Q: The target is a glutaredoxin from Magnoliopsida.

Target sequence: MAMNKAKELVSTNPVVVFSKTSCPFCVKVKQLLNQLGAKYTTVELDTEKDGGEIQSALHEWTGQRTVPNVFIGGNHIGGCDKTTGMHQEGKLVPLLADAGAVASASASA

Starting minibinder: GPSSYYPFRLVVHDKDNPNNYVEMPFKTRRAVIRQIEAILDEIKNGEYGPHYLYYKGKRIEFKTEEEALEVLKELQ

In silico complex, binder last:
Amino acid sequence: MAMNKAKELVSTNPVVVFSKTSCPFCVKVKQLLNQLGAKYTTVELDTEKDGGEIQSALHEWTGQRTVPNVFIGGNHIGGCDKTTGMHQEGKLVPLLADAGAVASASASA
Amino acid sequence: GPSSYYPFRLVVHDKDNPNNYVEMPFKTRRAVIRQIEAILDEIKNGEYGPHYLYYKGKRIEFKTEEEALEVLKELQ
């Protein structure tokens, strides 16, 4: 079931970006995460056989129909505007670190 | 702005925040056509704000599927 698949992906990965390869704002979010050195899992809904069903399940679950649809530490973050906004407020890196997606400032810790 | 090596520039605004946008430069008419075609479903569903295509000194705004199809027709 697409709902169970979406929830399992979100619960088992530090960061999940539901995305489409053609989506300009998805590229922008991925570039930000890459710049931050974040570990993330991408699900490209336009190449997934059940991508439309997953997208519908995400809409039902979160209220968000659009991509990028970002989850960090199992929590729904939102799209590109929300994610980049959190970064501008200094909240994104700590959230990524808490989820285990980036190394802390002290790599030996 | 676009350089002479990139005669086409497509700007896509976020639906809810016009200050959040993406600029995509293109070298060819065909590449612009492919990009617009690739996001037609999202345009149809109202998932983006306005798009602006810059080429040949023109600035063409489109937001709806109908408008996007007109732009594709002009680009051919």

A: All structures and binding outcomes here are computed predictions, not measurements.

Q: With the starting design as the reference, does Y48→L make it a weaker binder?

A: Yes, it is predicted to be weaker. Binder loop residue Y48 rests against target F25, and the mutant has no reliable pose. Leucine may be a poor substitute for that contact between aromatic rings.

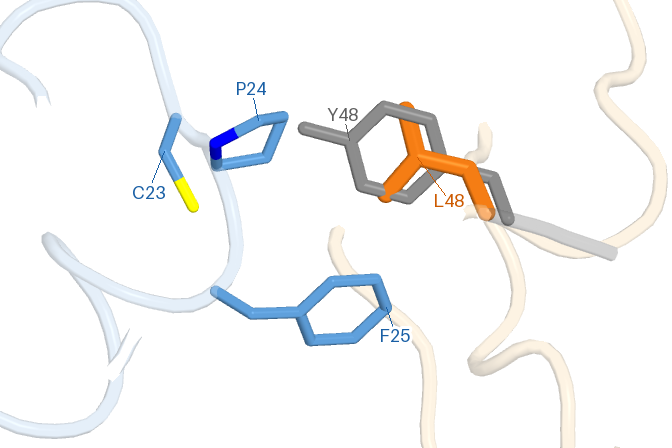
Y48→L near target C23, P24 and F25, with the old side chain gray, the new one orange and target residues blue. Throughout, dashed lines are the polar contacts of just the one model drawn; the discussion ignores those that don't recur across predictions.

Q: Is H13→N + N17→Q a help, a hindrance or neither?

A: A large predicted hindrance. H13, on the binder's first strand, only grazes target F25, while loop residue N17 hydrogen-bonds to target D81. Glutamine's extra length might spoil that bond, but the mutant's placement is uncertain and neither substitution is isolated.

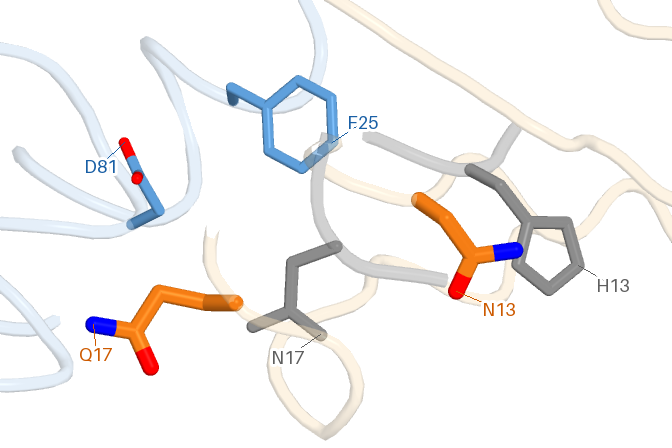
H13→N + N17→Q with target F25 and D81.

Q: How does H13→Y + A38→G rank against the reference?

A: Above it in predicted binding, so this becomes the reference. Y13 still only grazes target F25. In the binder's first helix, A38 hardly meets target S22, whereas G38 hydrogen-bonds to it through the backbone. Losing the methyl may allow a closer approach, though Y13 could also contribute.

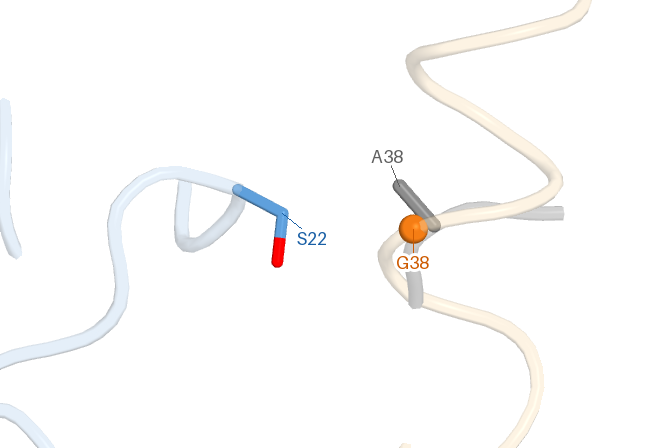
A38→G beside target S22.

Q: Does D14→V + N45→Y make the binder stick better?

A: No, modelled binding worsens. V14 keeps the loop's contact with target F25 and adds D81, while helix residue Y45 lies against target R65, which N45 only brushes. Binder D41 gains a salt bridge to target K20 and binder E42 reaches target V67, but binder I39 loses target S22. These mostly added contacts do not explain the decline.

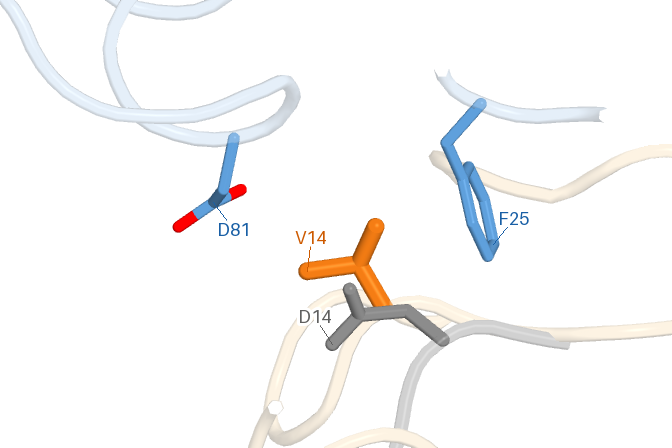
D14→V with target F25 and D81.

Q: Is V12→I + Y21→E stronger or weaker than the reference?

A: Far weaker, by prediction, with no dependable pose. On the reference's strands, V12 contacts target P24 and F25, and Y21's backbone hydrogen-bonds to target K28. Either added bulk or added charge could disturb how these strands sit.

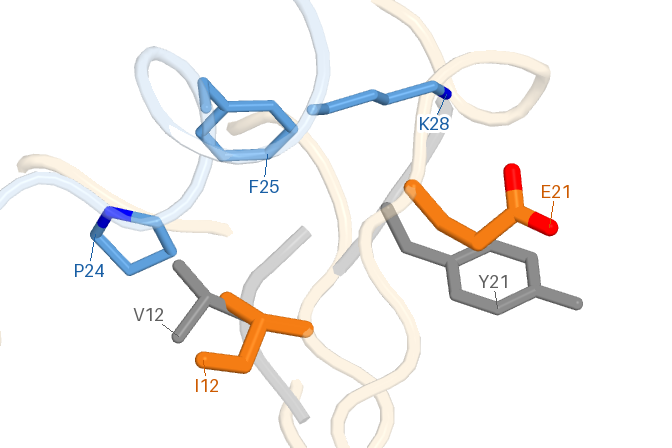
V12→I + Y21→E with target P24, F25 and K28.

Q: Does G38→E weaken binding?

A: Yes, the predicted loss is large. Glutamate still touches target S22, but the backbone hydrogen bond disappears. This suggests that the binder's helix needs a very small residue here.

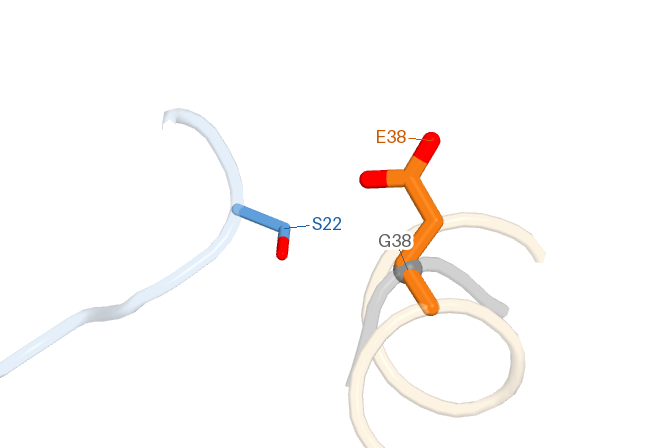
G38→E beside target S22.

Q: What is the verdict on N17→H + N20→W: help, hindrance or neither?

A: A major hindrance in the predictions. Binder loop residue N17 hydrogen-bonds to target D81, and N20 to target K28 while touching F25. Bulky rings may not fit there, although the mutant cannot be placed reliably.

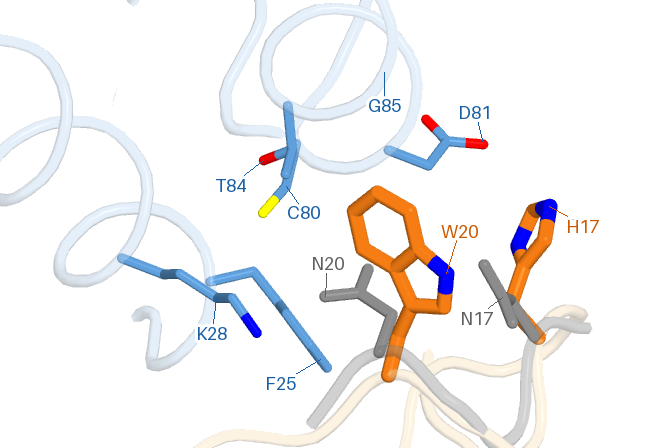
N17→H + N20→W near target F25, K28 and D81.

Q: Where does Q35→K rank?

A: Below the reference in computed binding. Both glutamine and lysine at this helix position hydrogen-bond to the backbone of target S22, so the contacts leave the loss unexplained.

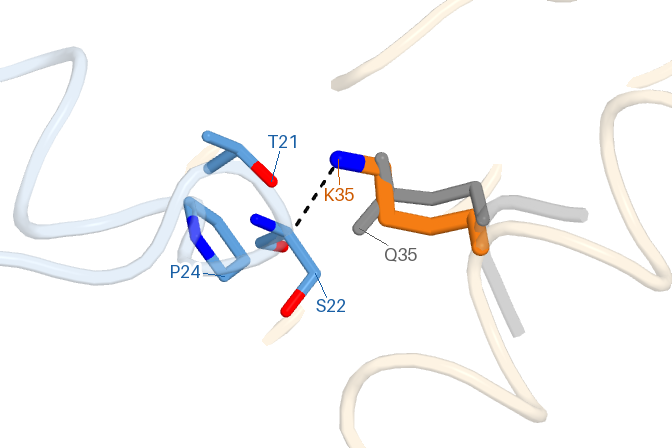
Q35→K with target T21, S22 and P24.

Q: Does M24→I + Q35→Y improve binding?

A: No, it is predicted to be much worse. M24, on the binder's second strand, leans on target P24, and Q35 bonds to target S22's backbone. Branched or aromatic replacements may fit less readily than these flexible side chains, but no trustworthy pose shows how.

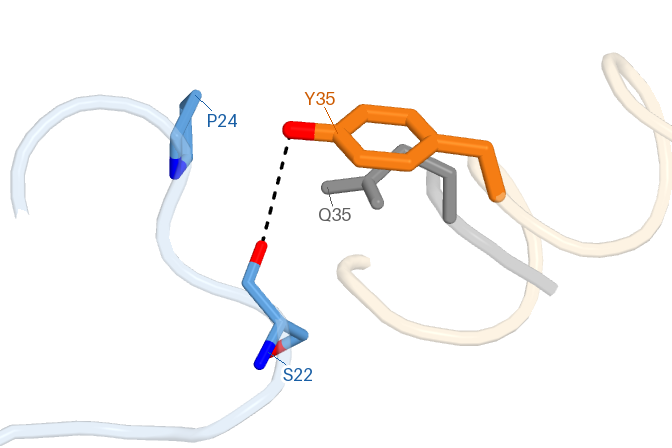
Q35→Y with target S22 and P24.

Q: Is Y13→W + E47→Q stronger or weaker?

A: Much weaker, as modelled, and its position on the target is unclear. Y13 scarcely meets target F25, but binder loop residue E47 forms a salt bridge with target R65. Losing that charge could matter, as could tryptophan's bulk.

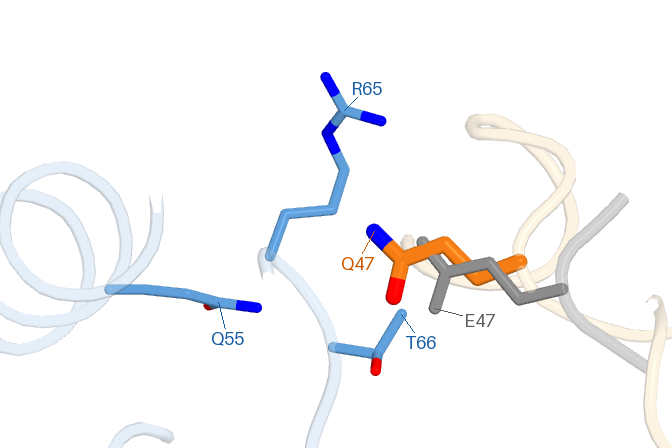
E47→Q with target Q55, R65 and T66.

Q: Does H51→I make a weaker binder?

A: It is predicted to be stronger, in fact, and becomes the reference. Neither residue at this third-strand position keeps a steady contact with the target, so the interface offers no explanation. Isoleucine generally suits strands and might steady the binder's fold.

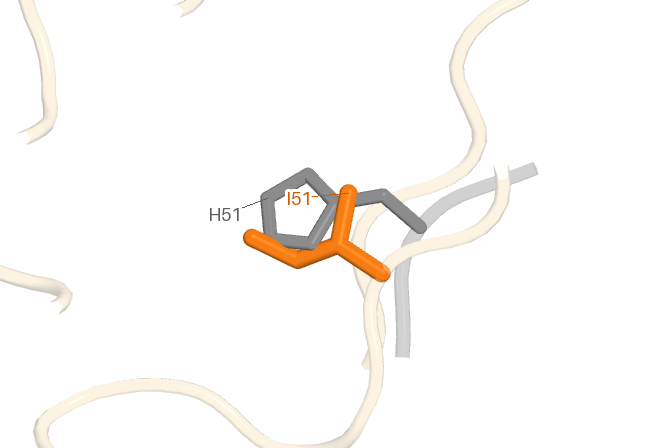
H51→I, with no target residue close enough to draw.

Q: Does N17→M + N20→E help, hinder or do neither?

A: It hinders predicted binding. M17 loses the hydrogen bond to target D81. E20 forms a salt bridge with target K28, replacing a hydrogen bond, but gives up contact with target F25. The new charge pair apparently fails to cover those losses.

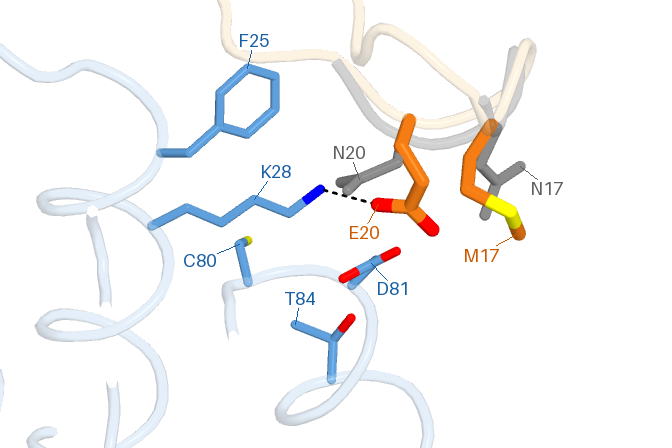
N17→M + N20→E near target F25, K28 and D81.

Q: How does I39→L + E42→D rank?

A: Far below the reference in modelled binding. Helix residue I39 sits against target S22, whereas leucine only skims S22 and P24. D42 keeps the salt bridge to target K20, but binder D14 loses target F25. The altered shapes may shift how the binder sits.

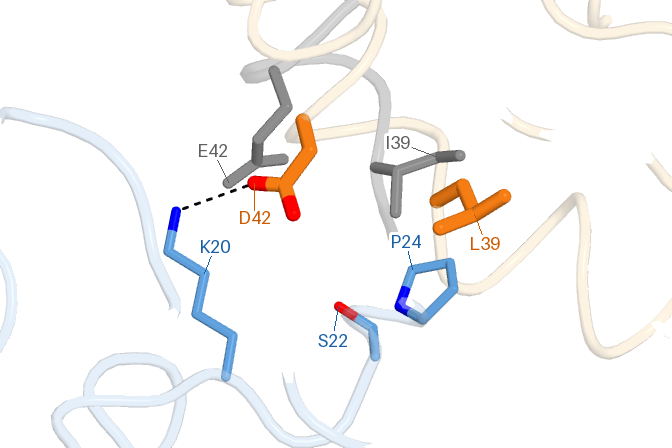
I39→L + E42→D with target K20, S22 and P24.

Q: Does Y21→P make the binder hold on better?

A: No, predicted binding is worse. The strand's backbone hydrogen bond from position 21 to target K28 is lost, although binder N20 gains one. Proline's constrained backbone probably distorts the strand.

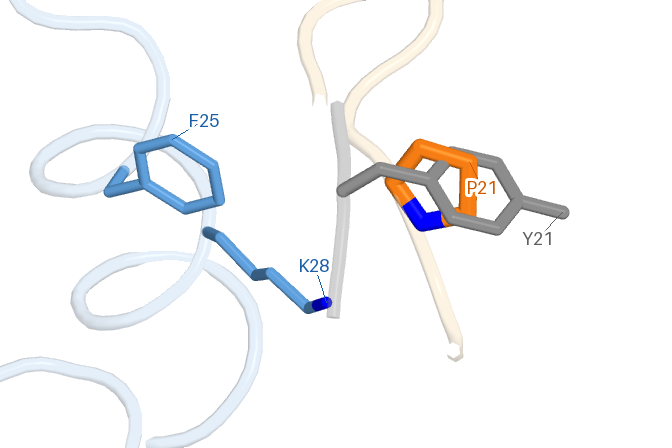
Y21→P with target F25 and K28.

Q: Is Q35→L + E42→D stronger or weaker?

A: It is expected to be far weaker. Leucine's side chain cannot hydrogen-bond to target S22, and the shorter D42 hardly reaches target K20. Binder N20 gains contact with target D81, but losing both polar links from the helix plausibly outweighs that.

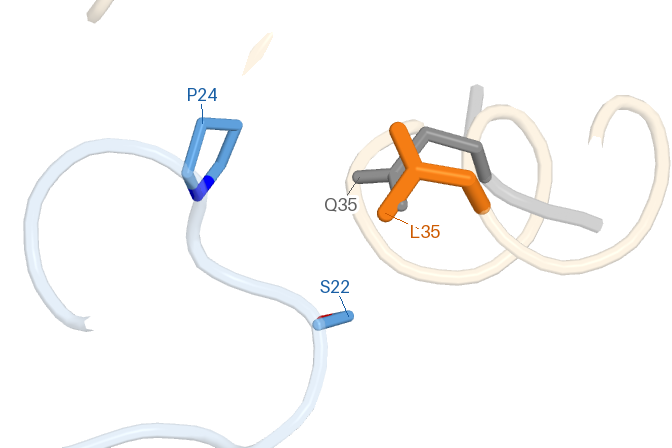
Q35→L with target S22 and P24.

Q: Does I39→Y + E47→M weaken the binder?

A: Yes, predicted binding drops sharply, with no credible pose. Tyrosine may crowd the spot where I39 meets target S22. Methionine cannot reproduce the salt bridge to target R65 made by E47, which also touches target T66. Either could be responsible.

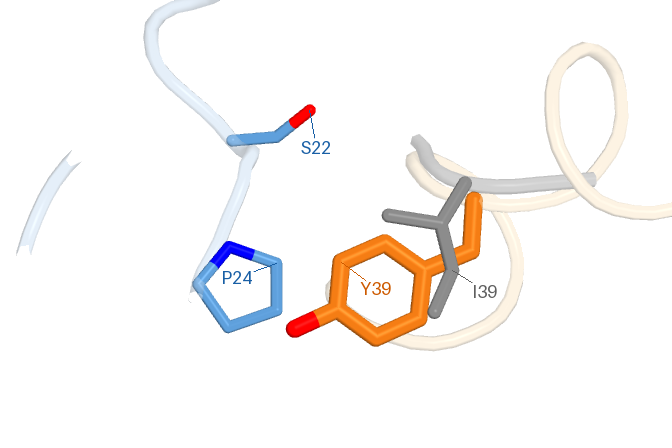
I39→Y with target S22 and P24.

Q: Is V22→E a help, a hindrance or neither?

A: A severe hindrance to computed binding. V22, on the binder's second strand, nestles against target P24, F25 and K28, and glutamate loses the F25 contact. A charge probably suits this largely nonpolar patch poorly, even with a lysine nearby.

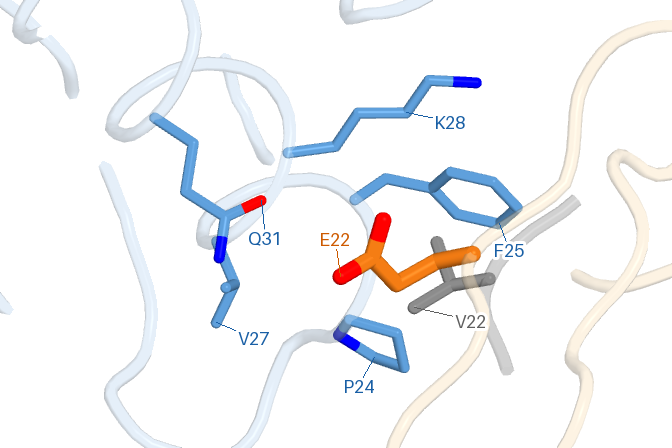
V22→E near target P24, F25 and K28.

Q: Where does Q35→K + E42→F rank?

A: Above the reference in predicted binding, so both substitutions are kept. F42 trades the salt bridge with target K20 for packing across target K20, S22 and C23, while K35 loses the hydrogen bond to S22. Binder N17 adds packing against target D81, while binder V12 and I39 lose target P24 and S22, respectively. Since Q35→K alone hurts an earlier reference, the ring is the likelier source of the gain, though E42→F never appears alone.

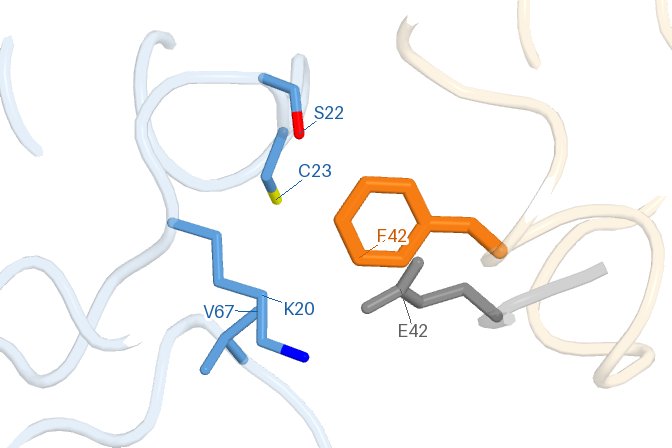
E42→F with target K20, S22, C23 and V67.

Q: Which design is best overall?

A: The one carrying H13→Y + Q35→K + A38→G + E42→F + H51→I. It is predicted to bind far better than the start, with a confidently modelled interface.

Final sequence: GPSSYYPFRLVVYDKDNPNNYVEMPFKTRRAVIRKIEGILDFIKNGEYGPIYLYYKGKRIEFKTEEEALEVLKELQ

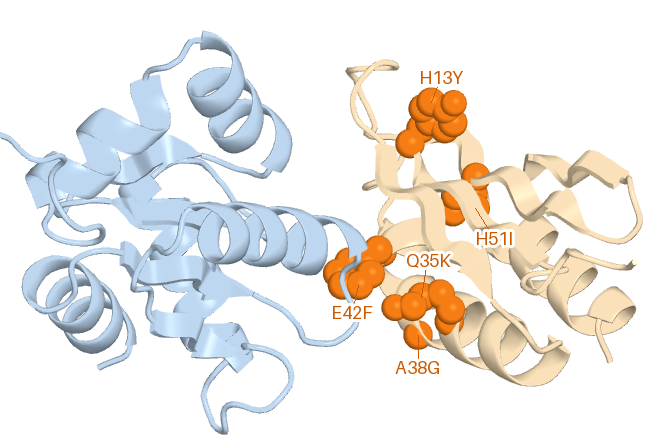
The final complex, with the target pale blue, the binder pale orange and side chains that differ from the start as orange spheres.

Q: What does this target want from a binder?

A: The predictions favor covering target P24 and F25 with mostly nonpolar side chains: binder V12, V22, M24, I39 and aromatic Y48. Along target K20, S22 and C23, they favor a close-lying helix with glycine at 38 and, alongside K35, phenylalanine at 42. Away from the interface, they prefer isoleucine to histidine at 51.

They also favor keeping the polar links from binder N17 to target D81, binder N20 and the Y21 backbone to target K28, and binder E47 to target R65, though most of that evidence comes from paired substitutions.

They disfavor glutamate at binder positions 22 or 38, proline at 21 and leucine at 48, as well as the pairs that enlarge N17 or shorten position 42 to aspartate. An extra contact or salt bridge does not by itself ensure better predicted binding.